# Designing a minibinder against a Desulfurobacteriaceae nucleotidyltransferase

The target is a nucleotidyltransferase from Desulfurobacteriaceae, or possibly one domain of it.

Target sequence: MEIKKLEELEKALKNFEDSLKIDLSEFPSFVRDVLESGQVQKFEMSYELFWKVGKELLARLEGIDAGSPRRVFKSLFQLGYLTYEELEVCLSMLEDRNLLSHVYRREVVESVLPKLRDYLNLMKSVLVRFREVLESD

Starting binder: HMSPKERKLYKAALKVIKSNIKDNKIMIAELDEQAKDPGESDEAKKIRKAKKKYNLVLQKELVIVAKLLQ

This is the structural model for those sequences.
Amino acid sequence: MEIKKLEELEKALKNFEDSLKIDLSEFPSFVRDVLESGQVQKFEMSYELFWKVGKELLARLEGIDAGSPRRVFKSLFQLGYLTYEELEVCLSMLEDRNLLSHVYRREVVESVLPKLRDYLNLMKSVLVRFREVLESD
Amino acid sequence: HMSPKERKLYKAALKVIKSNIKDNKIMIAELDEQAKDPGESDEAKKIRKAKKKYNLVLQKELVIVAKLLQ
Repeated sequence: MEIKKLEELEKALKNFEDSLKIDLSEFPSFVRDVLESGQVQKFEMSYELFWKVGKELLARLEGIDAGSPRRVFKSLFQLGYLTYEELEVCLSMLEDRNLLSHVYRREVVESVLPKLRDYLNLMKSVLVRFREVLESD
Repeated sequence: HMSPKERKLYKAALKVIKSNIKDNKIMIAELDEQAKDPGESDEAKKIRKAKKKYNLVLQKELVIVAKLLQ
């Protein structure tokens, strides 16, 4: 389960990264709006896998059963797996994910789009660290 | 009258749309399973409806882009 979930996250992040390489400004709006919503959806899927990988890391290495994304991120920070700056990005992702789940509107999609590169980069760098920690266990 | 550059661009769009349909179907399947629980919230119902509506948009866009590439 734990190694398979890491592989699933790596696949999701690769798909998310590839989607962000496409220059959407060249498309007419009827296609572009759908593709932008798809980029946000790939963020949603990557984020769900990302916090759950963090949850499994805490259970395996620290014996902590964190029941929410907020508790996962705060525990990872307290235990030294995240810097304060990384925690802030994780909490920003949590807030945007919750907003997308409760109020899925074009305005919300547009507010999240400019953050997606930073979110991708954060999850990629933290995933590398998680893999190194788990492999040295 | 599609240029080679435009054709390449719409082929890339088609691939992305197909990937988005796959992802959205996974999310819908999970939401439909959760809906079998009698405690489904109003918020969960809205999200499930929104994801199903997005699937219809994706299917329409798939057909449009595929026809442009014929």

Nothing here is measured: all structures and effects on binding come from computer prediction.

1. The first mutant changes binder Asn20 to Glu, in helix 1, and is predicted to bind more weakly than the starting design. Asn20 rests against the target's Gly38 and forms a backbone hydrogen bond with Gln41. The mutant has no reliable modelled pose, so its contacts cannot tell us why. The longer side chain may be awkward so close to the target helix.

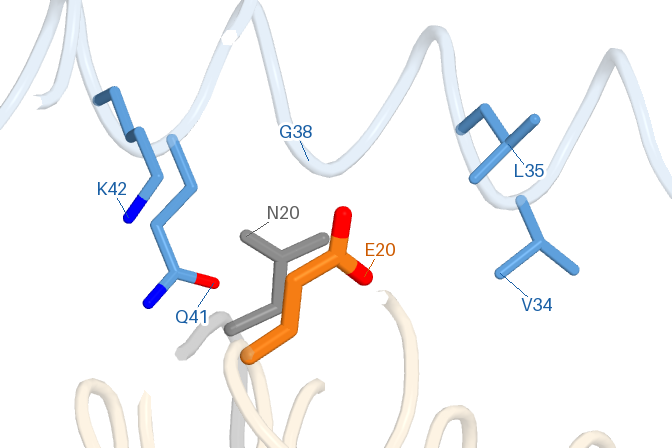
Asn20 to Glu near target Gly38, Gln41 and Lys42, with the old side chain in gray, the new one in orange and target residues in blue. These views use one predicted model apiece and draw its polar contacts as dashes; the text follows the consensus of the predictions, so the two can differ.

2. Changing Glu43 to Arg, in helix 2 of the starting design, leaves predicted binding about the same. The glutamate only grazes the target's His102. Arginine forms a salt bridge with target Glu48 but also comes close to the positively charged Arg97, so attraction and repulsion may cancel.

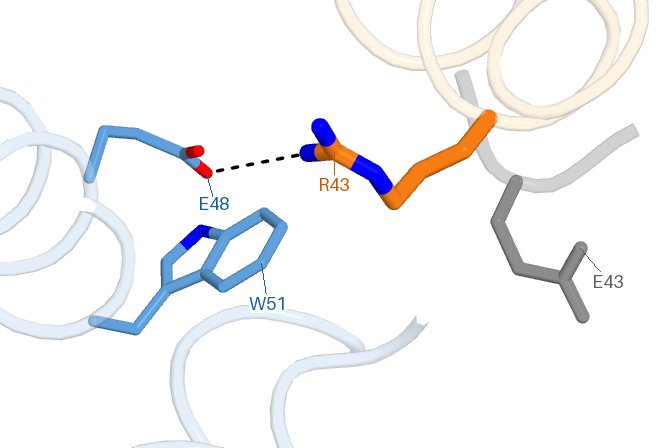
Glu43 to Arg near target Glu48 and Trp51, with the old binder laid onto the new pose.

3. Met27 to Ala, in helix 1, also scores level with the starting design. Methionine lies against the target's Gln41 and Met45, while alanine makes no lasting contact. Binder Asn20, Asn24 and Tyr54 lose contacts with Gln41 too, although Asn24 gains a hydrogen bond to it. Met27 appears dispensable here despite its place in the interface.

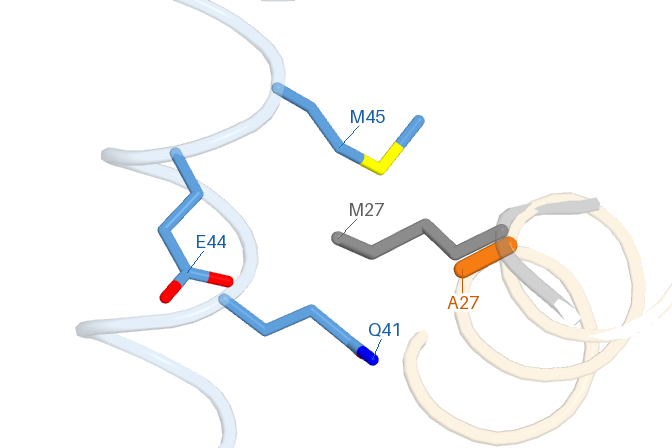
Met27 to Ala beside target Gln41, Glu44 and Met45.

4. Lys51 to Phe, in helix 2, is predicted to diminish binding. In the starting design, this lysine forms a salt bridge with the target's Glu44. The mutant cannot be placed on the target with confidence, so any explanation is tentative, but a rigid, uncharged ring may be a poor match for these polar surroundings.

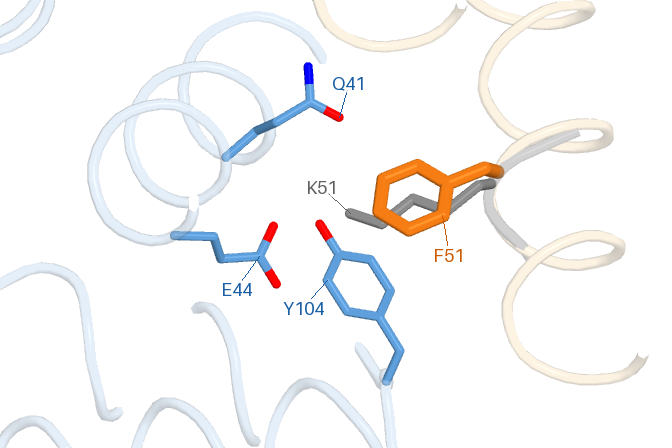
Lys51 to Phe near target Gln41, Glu44 and Tyr104, with the mutant laid onto the earlier design's pose.

5. With Asn20 to Asp, predicted binding is greatly improved, and this mutant replaces the starting design as the best so far. Aspartate keeps the contact with target Gly38 and the backbone hydrogen bond to Gln41, and adds a salt bridge with Lys42. Binder Asn24 also gains a hydrogen bond to Gln41. Glutamate offered the same charge and fared worse, so the benefit probably depends on delivering that charge with a side chain as short as asparagine's.

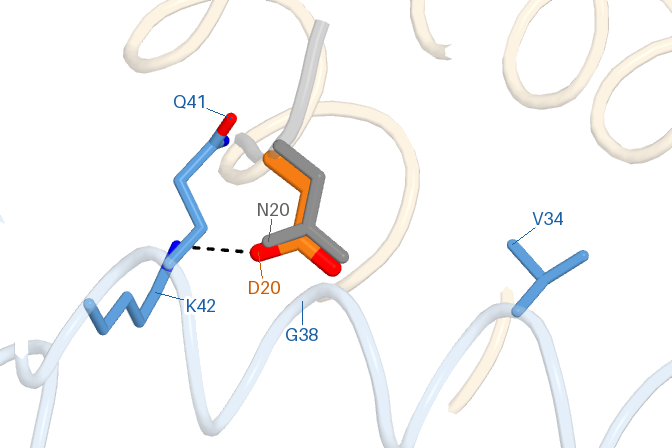
Asn20 to Asp among target Val34, Gly38, Gln41 and Lys42.

6. Ala13 to Val, in helix 1, scores far below the best design so far. Alanine sits against the target's Phe27, and valine touches both Phe27 and Val31. Further along, however, binder Asn24 and Met27 lose contacts with Gln41, and Tyr54 loses its hydrogen bond to the backbone of target Val34. The branched side chain may wedge the binder away from the target, costing more than the extra hydrophobic contact provides.

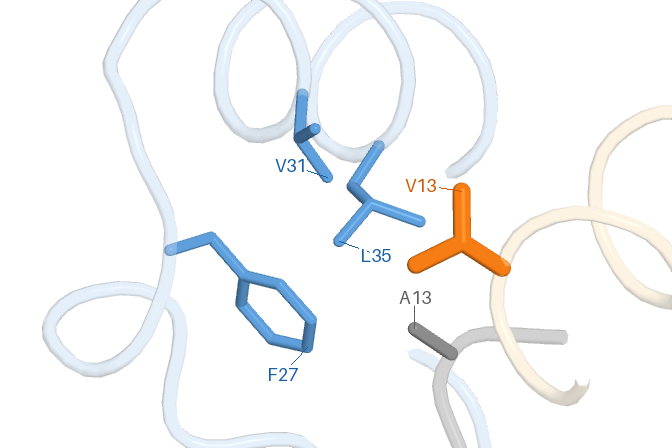
Ala13 to Val next to target Phe27, Val31 and Leu35.

7. Ile47 to Val, in helix 2, is predicted to boost binding and joins Asp20 in the best design so far. Isoleucine leans on the target's Ser101, whereas the smaller valine meets Tyr104. Binder Ala12, Val16 and Met27 gain contacts with target Ile22, Ser19 and Glu44, respectively, while Asn24 stops packing against Gln41. Such scattered changes suggest that trimming one carbon lets the whole binder settle a little differently.

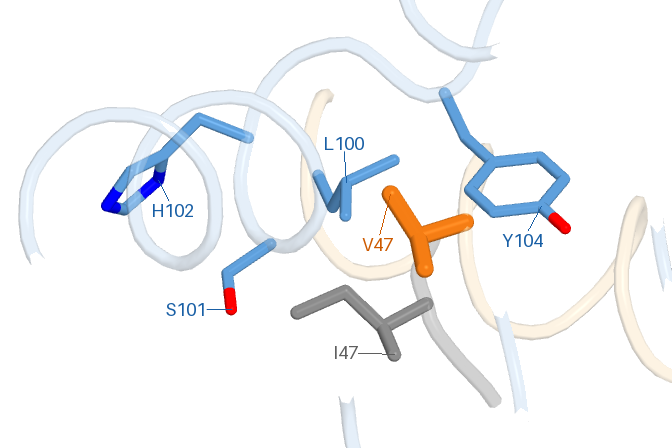
Ile47 to Val beside target Leu100, Ser101, His102 and Tyr104.

8. Predicted binding is reduced when Ile26, in helix 1, changes to Gln, so isoleucine stays. It nestles against the target's Met45, which the polar glutamine hardly reaches. Binder Ala12 and Val16 also lose their recently gained contacts, though Ala50 picks up one with target Tyr104. The likely cost is the loss of a hydrophobic partner for Met45.

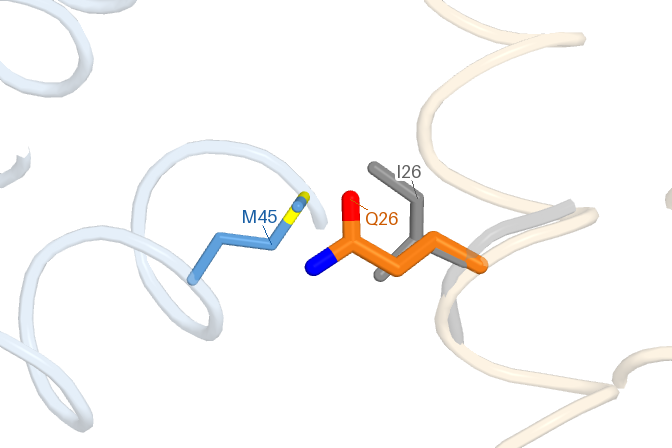
Ile26 to Gln next to target Met45.

9. The Leu58 to Phe mutant, in helix 2, is predicted to bind much more tightly and becomes the best design so far, keeping Asp20 and Val47. Leucine touches only the target's Val34, but the ring spreads across Val34, Ser37, Gly38 and Gln41. Glycine has no side chain, so it plausibly leaves a hollow that a flat ring can fill. Binder Leu62 and Val65 now reach target Val34 and Phe30, and Lys51 meets Ser101. Ala12 and Met27 give up their contacts with target Ile22 and Glu44, and Asp20 its backbone hydrogen bond, evidently at an affordable price.

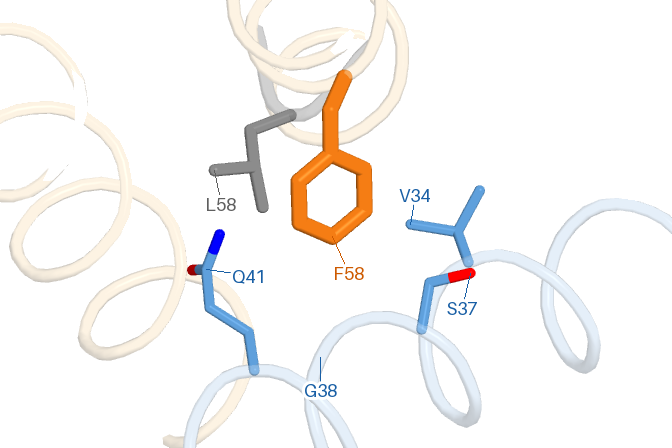
Leu58 to Phe against target Val34, Ser37, Gly38 and Gln41, with the old binder laid onto the new pose.

10. Leu9 to Lys, early in helix 1, makes no real difference to predicted binding and is not kept. Leucine lies against the target's Glu26 and Phe27. Lysine still touches Phe27, forms a salt bridge with target Asp23 and hydrogen bonds to the backbone of that residue and Ser25. These bonds may only repay the lost leucine packing and the cost of taking a charge out of water.

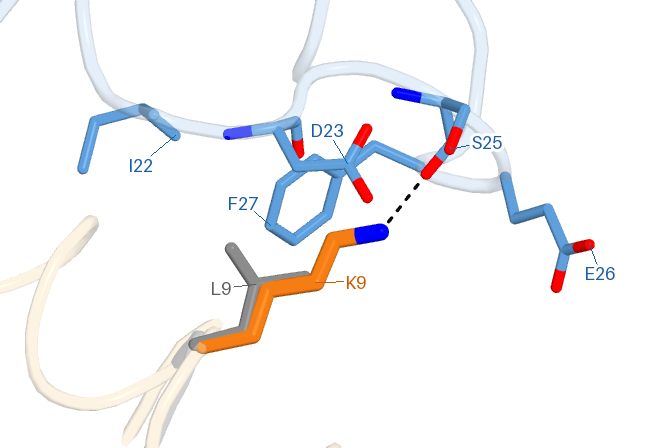
Leu9 to Lys near target Asp23, Ser25, Glu26 and Phe27.

11. Phe58 to Tyr scores about the same as the best design so far, which retains phenylalanine. Tyrosine still covers the target's Val34 and Ser37, and hydrogen bonds to the backbone of Val34 and Gly38, but no longer packs against Gly38 or Gln41. Binder Val47 gains a contact with target His102. Either ring seems to suit the site, with no net benefit from the hydroxyl.

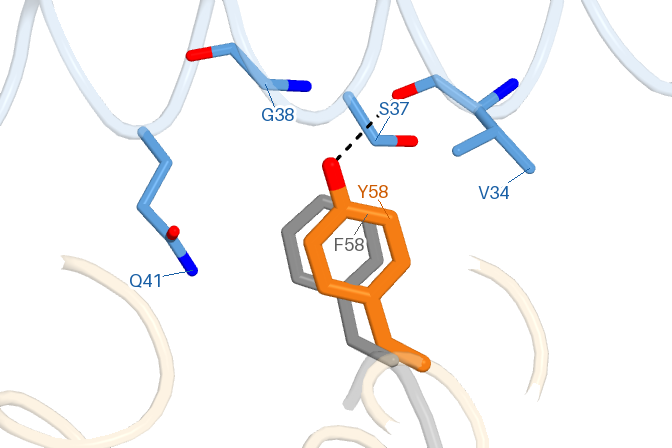
Phe58 to Tyr against target Val34, Ser37, Gly38 and Gln41.

12. For Leu69 to Tyr, at the end of helix 2, predicted binding is essentially unchanged, and leucine remains. Both side chains touch the target's Phe27, and tyrosine extends to Val31 as well. Meanwhile, binder Ile64 loses contact with target Phe30, so the larger residue may simply redistribute the hydrophobic packing.

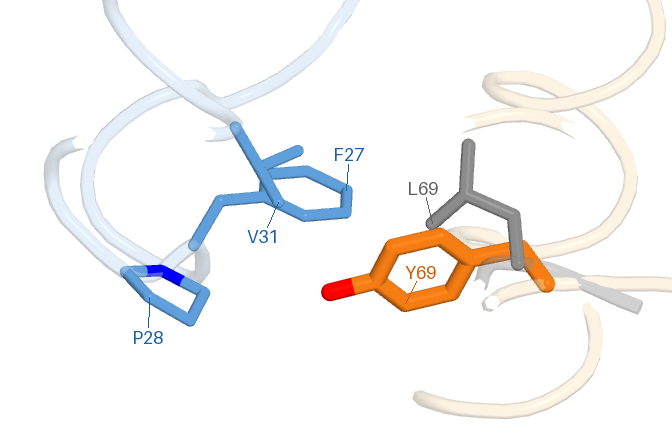
Leu69 to Tyr near target Phe27, Pro28 and Val31.

13. Tyr10 to Phe, in helix 1, has no clear effect on predicted binding and is left out. Each ring rests on the target's Phe27, and the only new contact is a distant one, between binder Ala50 and target Val103. The hydroxyl of Tyr10 appears to contribute little.

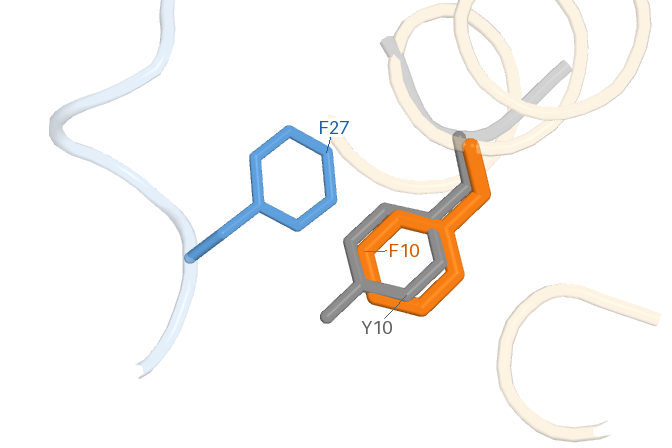
Tyr10 to Phe next to target Phe27.

14. Lys51 to Arg ties with the best design so far in predicted binding, so lysine stays. By now the lysine lies against the target's Ser101, without its original salt bridge. Arginine restores that bridge to Glu44 and touches Tyr104, but it approaches the like charge of Arg97, and binder Asn24 loses its hydrogen bond to Gln41. Together with the phenylalanine result, this suggests that a flexible, positive side chain suits the position, with or without the bridge.

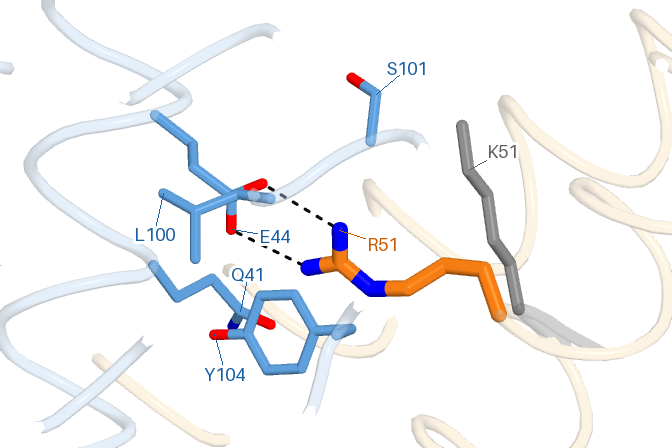
Lys51 to Arg near target Glu44, Ser101 and Tyr104.

15. Swapping Lys22 to Leu, in helix 1, neither raises nor lowers predicted binding appreciably, and the mutation is dropped. The binder's lysine sits near the target's Lys11, a potentially repulsive pairing, while leucine has no consistent partner. The repulsion is probably weak, perhaps because both flexible side chains can turn toward water.

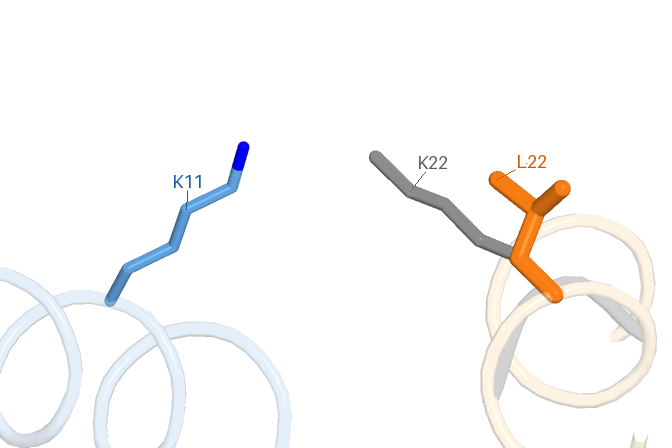
Lys22 to Leu near target Lys11.

16. Binder Asp23 to Arg, in helix 1, is predicted to bind more weakly than the best design so far and is set aside. Aspartate forms a salt bridge with the target's Lys42 and touches Met45. Arginine lies against Gln41, Lys42 and Met45, but puts a positive charge beside that lysine. Binder Ser19 also loses its hydrogen bond to Lys42, and Ile26 its contact with Met45. Reversing the charge likely disrupts the polar cluster around Lys42.

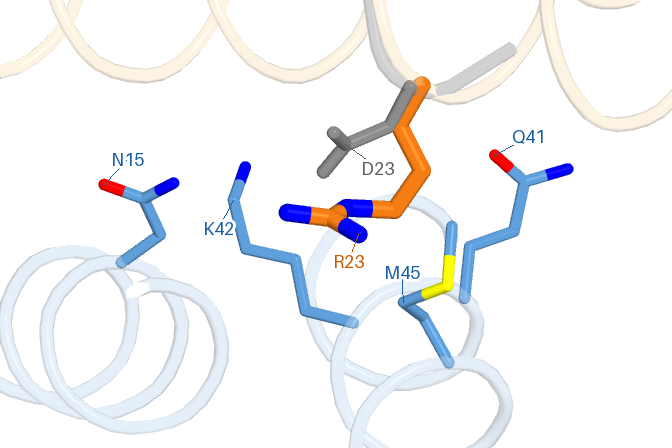
Binder Asp23 to Arg among target Asn15, Gln41, Lys42 and Met45.

17. Tyr54 to Phe, in helix 2, leaves predicted binding where it was and is not carried forward. In the starting design, this tyrosine hydrogen bonds to the target's backbone at Val34 and Gly38, but with Phe58 occupying that patch it only brushes Ser37. That may be why its hydroxyl is expendable. Phenylalanine contacts target Tyr104 instead, with no evident gain.

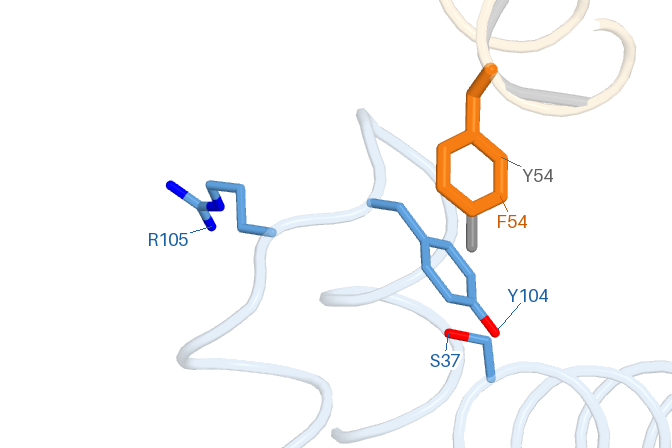
Tyr54 to Phe near target Ser37, Tyr104 and Arg105.

The best design overall is mutant 9, which combines Asn20 to Asp, Ile47 to Val and Leu58 to Phe. It has a confidently modelled interface and is predicted to bind far more tightly than the starting design.

Final binder: HMSPKERKLYKAALKVIKSDIKDNKIMIAELDEQAKDPGESDEAKKVRKAKKKYNLVFQKELVIVAKLLQ

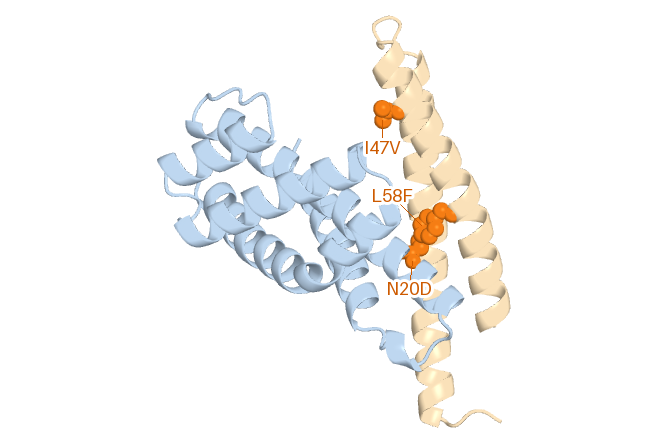
The whole final complex, with the target in pale blue, the binder in pale orange and the side chains that differ from the start as orange spheres.

The predictions favor a binder that grips the target helix running from Phe30 to Met45. They call for an aromatic ring at binder position 58, either Phe or Tyr, over target Val34 and Ser37. They also favor short acidic side chains at binder positions 20 and 23, which surround target Lys42 together with the binder's Ser19.

Hydrophobic contacts flank this center. Binder Ile26 covers target Met45, while Tyr10, Ala13, Leu62, Ile64, Val65 and Leu69 meet the patch formed by target Phe27, Phe30, Val31 and Val34. Size appears to matter, since Ala is preferred to Val at binder position 13, and Val to Ile at 47. Position 51 accepts Lys or Arg.

In the binder, the predictions argue against extra bulk at 13, the longer Glu at 20, a positive charge at 23, a polar Gln at 26 and Phe at 51. The mutations tried at positions 9, 10, 22, 27, 43, 54 and 69 make little difference, even when they add a salt bridge, so a new contact alone is no reason to expect tighter binding.